# Editing a minibinder against a bacterial acyl-CoA dehydrogenase/oxidase domain

The surface this binder covers is mostly helical, with hydrophobic patches bordered by charged side chains and a short loop. It belongs to a bacterial acyl-CoA dehydrogenase/oxidase C-terminal domain-containing protein, and the 65-residue minibinder lays two helices across it.

Target sequence: MGTHSSDLAELGFDDVRVPLGNLVGEAGRGFGYIMELFQGERLVLASFANGIMQALWEEILQYGKTRQVFGQQIVQHQYWRHRLADMLAQMEAARQLTYYACDRLNRTASAQQEVSMAKLYACELVKRVAETALQLHGGYGYMEEYPIARFYRDVAAFGIGAGTSEVMREIIAKEAIDR

Starting binder: MESLQSLRRKVVSALLRVGDAFEKLMIAELRNSPTAPRRADEFEAALDEFYEAVQAYVEGKKRAQ

In silico complex, binder last:
Amino acid sequence: MGTHSSDLAELGFDDVRVPLGNLVGEAGRGFGYIMELFQGERLVLASFANGIMQALWEEILQYGKTRQVFGQQIVQHQYWRHRLADMLAQMEAARQLTYYACDRLNRTASAQQEVSMAKLYACELVKRVAETALQLHGGYGYMEEYPIARFYRDVAAFGIGAGTSEVMREIIAKEAIDR
Amino acid sequence: MESLQSLRRKVVSALLRVGDAFEKLMIAELRNSPTAPRRADEFEAALDEFYEAVQAYVEGKKRAQ
Repeated sequence: MGTHSSDLAELGFDDVRVPLGNLVGEAGRGFGYIMELFQGERLVLASFANGIMQALWEEILQYGKTRQVFGQQIVQHQYWRHRLADMLAQMEAARQLTYYACDRLNRTASAQQEVSMAKLYACELVKRVAETALQLHGGYGYMEEYPIARFYRDVAAFGIGAGTSEVMREIIAKEAIDR
Repeated sequence: MESLQSLRRKVVSALLRVGDAFEKLMIAELRNSPTAPRRADEFEAALDEFYEAVQAYVEGKKRAQ
């Protein structure tokens, strides 16, 4: 039963493994503290997803400005320009939703709906941002000399860690619909 | 004595600093930057501050019980 609480330790970031996975079950913390820490772990994951998306955005811009198709930078083609604009707007929405959840926690001891929305949105979006990065790089995105394939594998776990996206959806539905 | 709300605000602030440090580390890692070891040290320091803030908050909650 406690195996789900260590998802951050299992993310596979080579030099930055976080020991947050042992938050559940600490002798001096009790069950009520575990539930409160679970909200914090979800916000940590949302914040990590936002940071990874920013890093991927920086790489997309660098690559897209250096590669040319039909004599034009790939980021100047309308298809990519509009996709990247949509993506950036979604990334900003994820970041602002995370800040909103943080603000709610600053004001109250519990913000389950807001925290779950931030985790769900950021952790699902980072998978789509990583997919976009792979598509932009084409075959190069799968090569070992480009770390994007590694990031793509790592972000798959965000939809699982600290509660699945389906669990996040159920929490949000309970808070918003069932009252 | 520091209120539970004040302690919680410190946890949230430290969490945001962890997120910022992680973002900078991920940018450095993705670019294979020689700054990546320094960014990793900064991220670990931010994590230490976060754990300290969480510990203070948990102790404050115990006092309020």

Nothing here is measured, and both the structures and the binding effects are computational predictions. Each mutant is made from, and compared with, the best design so far, called the template. Edited residues always belong to the binder.

## Arg8 to Thr and Leu25 to Asp

Q: In the first helix, Arg8 hydrogen-bonds to the backbone of target Leu105 and Thr108, while Leu25 rests on target Val16. What does changing them to Thr and Asp do to binding?

A: It weakens predicted binding. Thr8 meets target Phe38, Asp25 has no stable partner, and the binder shifts. Lost hydrogen bonds and lost hydrophobic contact may both contribute.

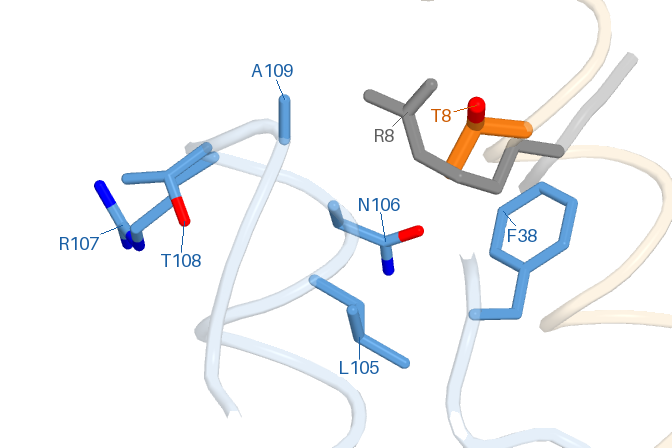
Arg8 to Thr, with the old side chain gray, the new one orange, and target residues including Phe38, Leu105 and Thr108 blue. Only one of the repeated predictions is pictured each time, with dashes for its possible hydrogen bonds; a bond that most other predictions lack is treated as absent in the text.

## Glu23 to Leu

Q: Glu23 lies against target Gly51 and Gln54 and forms a salt bridge with target Arg95. Leu here would impair recognition. True?

A: True, and severely, by prediction. The mutant cannot be placed reliably on the target. Leucine cannot pair with Arg95, which suggests that the salt bridge helps position the helix.

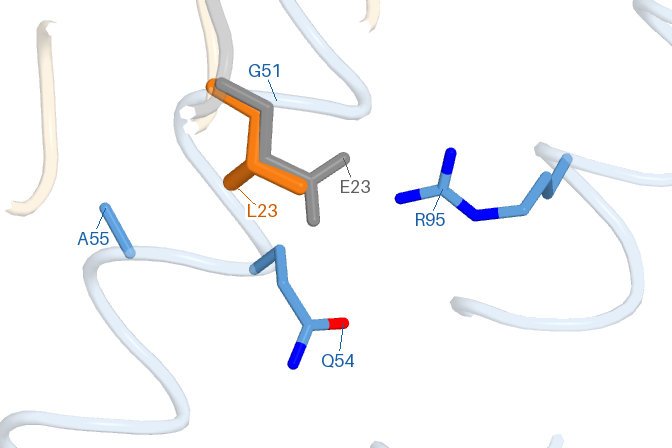
Glu23 to Leu, laid onto the template's pose beside target Gly51, Gln54 and Arg95.

## Arg9 to Tyr and Glu29 to Trp

Q: Arg9 contacts target Asn106, and Glu29 sits near the like charge of target Asp15. Is there any benefit from Tyr9 with Trp29?

A: None; the pair is a large predicted liability. Trp29 reaches target Phe13, but Tyr9 only grazes Asn106, and binder Gln5 loses its hydrogen bond to that residue's backbone. Disruption there may outweigh any relief of repulsion.

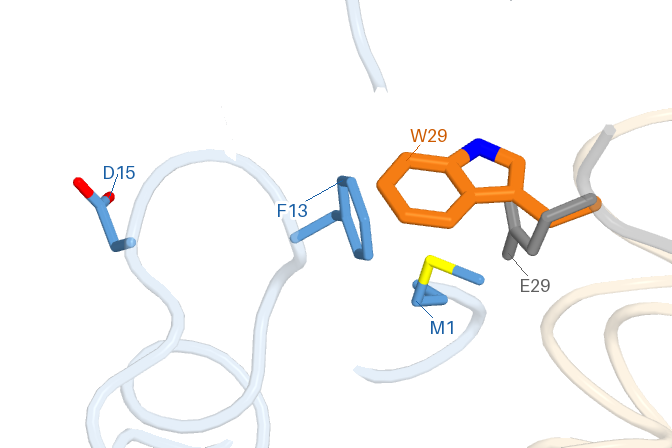
Glu29 to Trp, with target Met1, Phe13 and Asp15.

## Phe22 to Val

Q: Phe22 nestles against target Phe48 and Ile52. What does Val in its place do to binding?

A: It greatly weakens modelled binding, leaving no trustworthy pose. Valine is hydrophobic too, but probably too small to fill the ring's space.

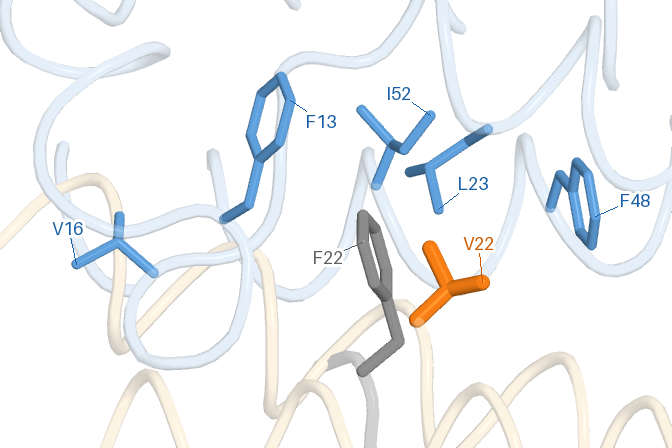
Phe22 to Val among target Phe13, Val16, Phe48 and Ile52.

## Leu15 to Asn and Tyr51 to Arg

Q: Leu15 covers target Leu43 and Val44, and Tyr51, in the second helix, leans on target Pro19. Asn15 with Arg51 would impair recognition. True?

A: True, recognition is predicted to suffer badly. Asn15 keeps the same neighbours, Arg51 finds no lasting contact, and the binder moves. A polar amide probably suits that oily patch poorly, though either edit could be responsible.

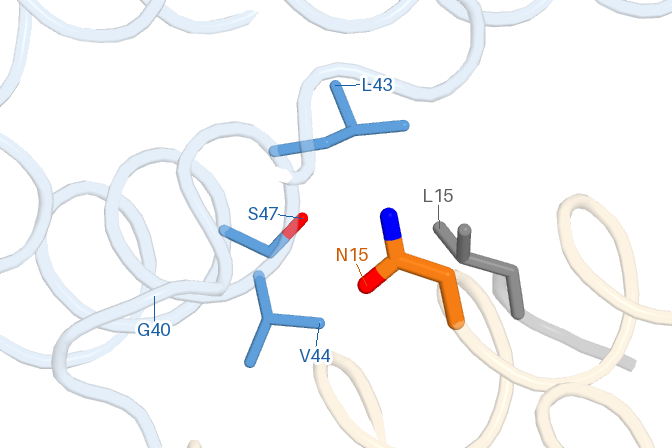
Leu15 to Asn beside target Gly40, Leu43, Val44 and Ser47.

## Leu16 to Phe and Phe22 to Leu

Q: Leu16 touches target Tyr99 and Cys102, and Phe22 touches target Phe48 and Ile52. Does binding benefit from exchanging the two side chains?

A: No, the computed penalty is large, and the new contacts are too uncertain to read. Both mutants that shrink Phe22 fare badly, hinting that its ring matters, although Phe16 may also crowd its site.

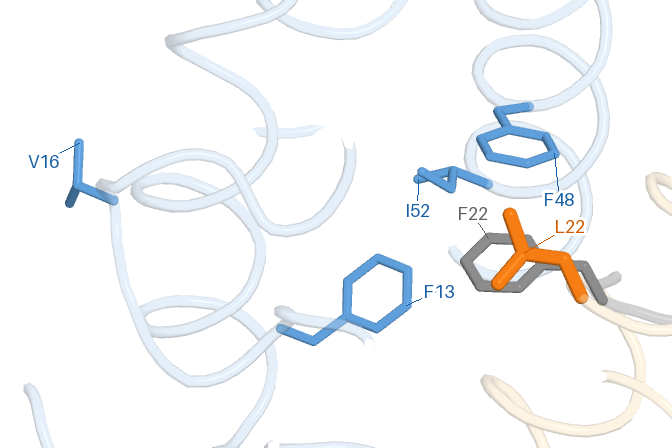
Phe22 to Leu, with target Phe13, Val16, Phe48 and Ile52.

## Arg8 to Ile and Glu29 to Ala

Q: Arg8 holds the target backbone at Leu105 and Thr108, and Glu29 neighbours target Asp15. What do Ile8 and Ala29 do to binding?

A: They sharply weaken predicted binding. In a shifted pose, Ile8 rests on target Leu105 and Ala109, and Ala29 on target Leu8. Isoleucine cannot supply arginine's hydrogen bonds, a plausible cost, but the edit at 29 may share the blame.

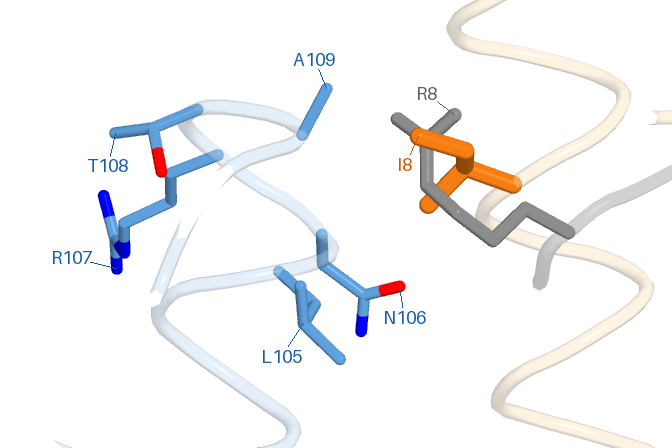
Arg8 to Ile beside target Leu105 through Ala109.

## Arg8 to Lys and Leu16 to Lys

Q: Arg8 bonds to that same backbone, and Leu16 lies on target Tyr99 and Cys102. Lysine at both positions would impair recognition. True?

A: True, the expected loss is large. Yet Lys8 keeps the backbone hydrogen bonds and Lys16 keeps leucine's neighbours, while binder Leu30 loses target Leu56 and Phe151. Placing a charge in a hydrophobic site at 16 is a likely cause, though it is not tested alone.

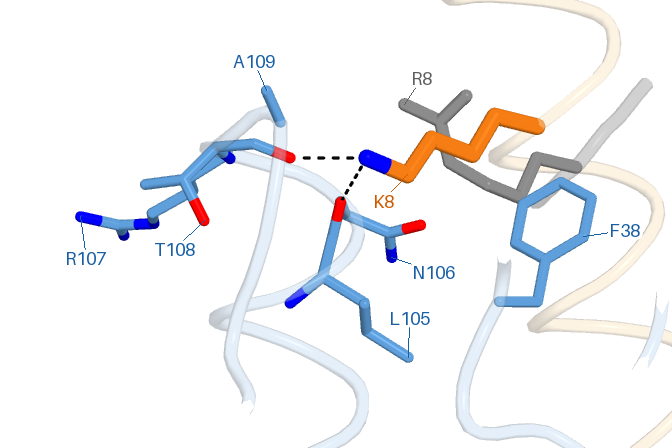
Arg8 to Lys, with target Phe38, Leu105 and Thr108.

## Lys62 to Arg

Q: Near the end of the second helix, the backbone of Lys62 hydrogen-bonds to target Tyr33. Is there any benefit from Arg?

A: No benefit and no harm are predicted. Arg62 makes no persistent contact, so that bond seems dispensable.

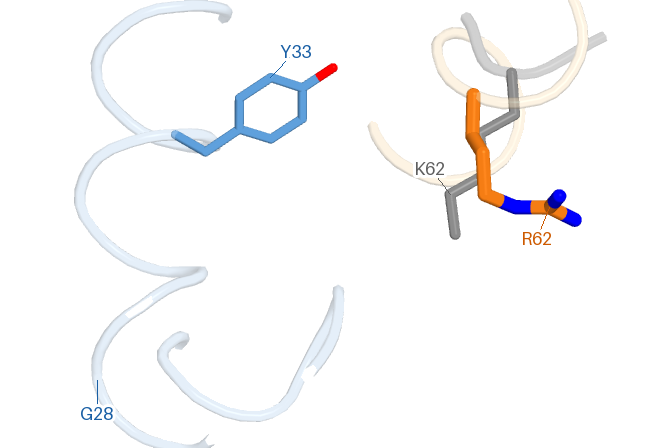
Lys62 to Arg, with target Gly28 and Tyr33.

## Val18 to Leu

Q: Binder Val18, midway along the first helix, touches target Phe48. What does Leu do to binding?

A: It strengthens predicted binding, and this mutant becomes the template. Leu18 still meets Phe48, and binder Arg9 gains a hydrogen bond to the backbone of target Asn106. The longer side chain probably fits more snugly against the ring.

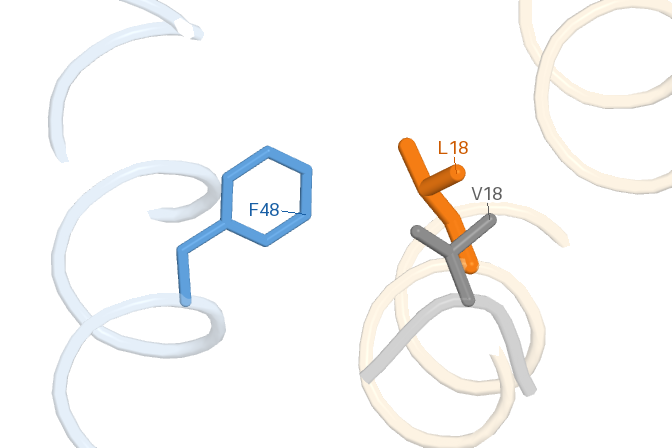
Val18 to Leu beside target Phe48.

## Arg31 to Asn and Lys61 to Glu

Q: In the new template, Arg31 forms a salt bridge with target Glu58, and Lys61 just brushes target Leu37. Asn31 with Glu61 would impair recognition. True?

A: Not true; modelled recognition stays steady, and the template is kept. Asn31 skims target Gln62, and Glu61 has no regular partner. These charges near the helix ends may be too exposed to water to matter much.

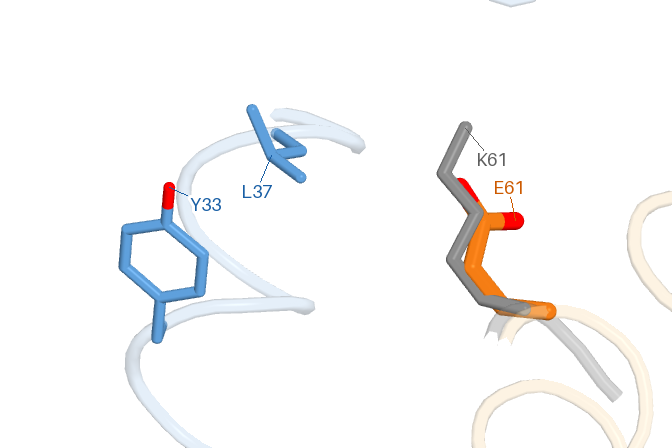
Lys61 to Glu, with target Tyr33 and Leu37.

## Ile27 to Lys

Q: Ile27 sits against target Ala55 and Glu58. Does Lys bring any binding benefit?

A: Neither benefit nor harm is computed, so the template stands. Lys27 keeps both neighbours and adds a salt bridge to Glu58, while binder Arg9 loses its hydrogen bond to target Asn106. The gain and loss may cancel.

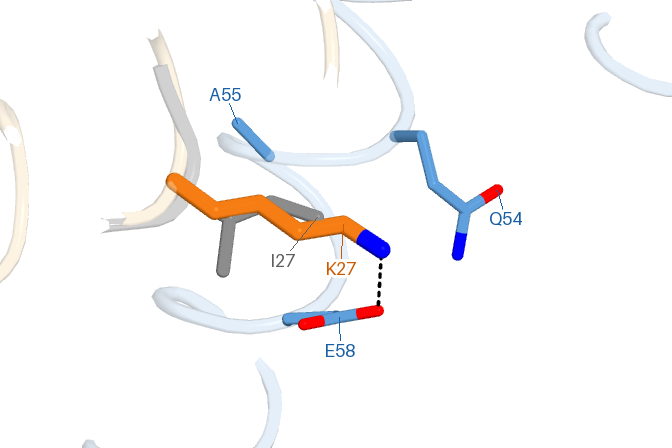
Ile27 to Lys beside target Gln54, Ala55 and Glu58.

## Glu23 to Lys and Tyr51 to Phe

Q: Glu23 pairs with target Arg95, and in this template Tyr51 contacts target Glu26. What do Lys23 and Phe51 do to binding?

A: They weaken predicted binding greatly. The pose changes, Phe51 meets target Leu23, and Lys23 stays on target Gly51 and Gln54 without the salt bridge. Together with the earlier leucine result, this points to a need for negative charge near Arg95, though Phe51 is not cleared.

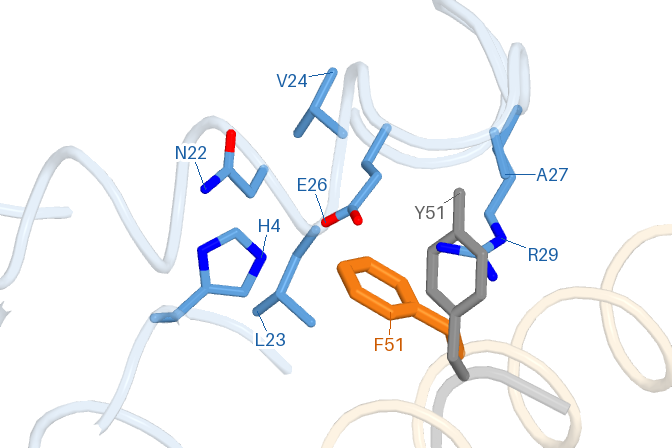
Tyr51 to Phe, with target Asn22, Leu23 and Glu26.

## Leu30 to Asn and Asp48 to Thr

Q: Leu30 tucks among target Ala55, Leu56, Pro147, Ile148 and Phe151, whereas Asp48 has no consistent contact. Asn30 with Thr48 would impair recognition. True?

A: Not true; predicted recognition holds, and the template is unchanged. Asn30 trades that cluster for target Glu59, and Thr48 remains unengaged. The contacts do not explain why losing so much packing is tolerated.

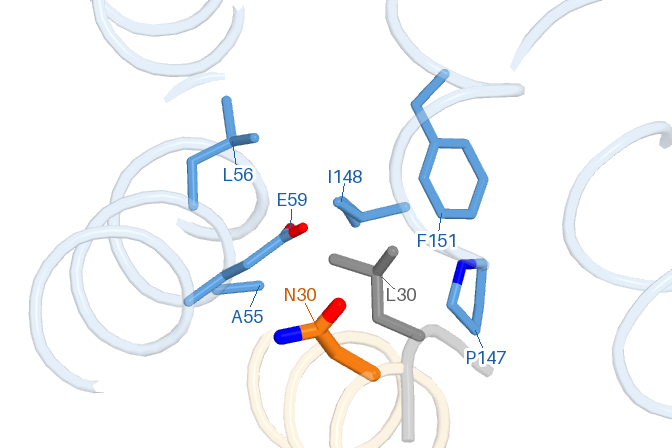
Leu30 to Asn, with target Leu56, Glu59, Pro147 and Phe151.

## Ile27 to Lys and Phe50 to Tyr

Q: Ile27 rests on target Ala55 and Glu58, and Phe50, in the second helix, on target Val44. Is there any benefit from Lys27 with Tyr50?

A: Yes, a predicted benefit, and both edits are carried forward. Lys27 bridges to Glu58, and Tyr50 stays on Val44. As the pose adjusts, binder Tyr51 regains target Pro19 and binder Tyr57 regains a hydrogen bond to target Glu36. Since Lys27 alone is neutral, Tyr50 appears to make the difference, by itself or with Lys27, perhaps by reseating the second helix.

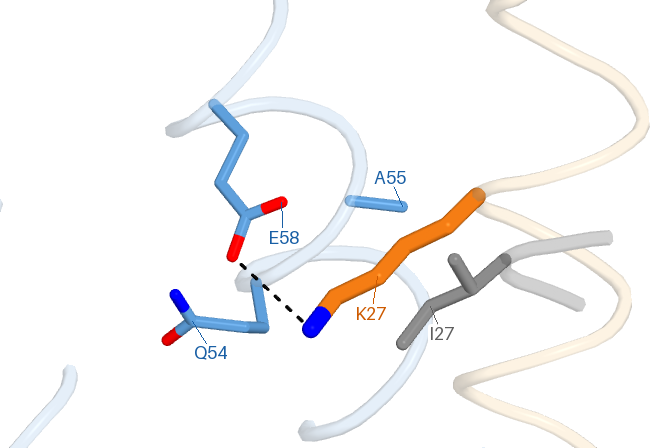
Ile27 to Lys, with target Gln54, Ala55 and Glu58.

## The resulting design

The best design overall carries Val18 to Leu, Ile27 to Lys and Phe50 to Tyr. It is predicted to bind better than the starting binder, with a confidently modelled interface.

Final binder: MESLQSLRRKVVSALLRLGDAFEKLMKAELRNSPTAPRRADEFEAALDEYYEAVQAYVEGKKRAQ

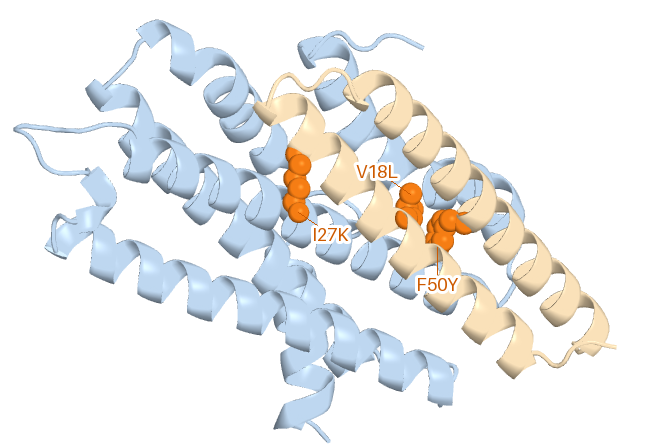
The whole final complex, with the target pale blue, the binder pale orange, and the side chains that differ from the start as orange spheres.

## What this target wants from a binder

The predictions favor a hydrophobic stripe along the binder's first helix. A large aromatic side chain at 22 covers target Phe48 and Ile52, and leucine serves better than valine at 18. Leucines at 15 and 16 also appear worth keeping, though that evidence comes from paired edits.

Polar contacts flank the stripe. An acidic residue at 23 is favored opposite target Arg95, and position 8 probably needs a long hydrogen-bond donor for the target backbone at Leu105 and Thr108. On the second helix, tyrosine at 50 over target Val44 is favored in company with Lys27 opposite target Glu58. Binder positions 30, 31, 48, 61 and 62 tolerate the substitutions tried.

The predictions argue most clearly against shrinking Phe22 or removing the negative charge at 23. More tentatively, they discourage short side chains at 8 and polar or charged ones at 15 and 16.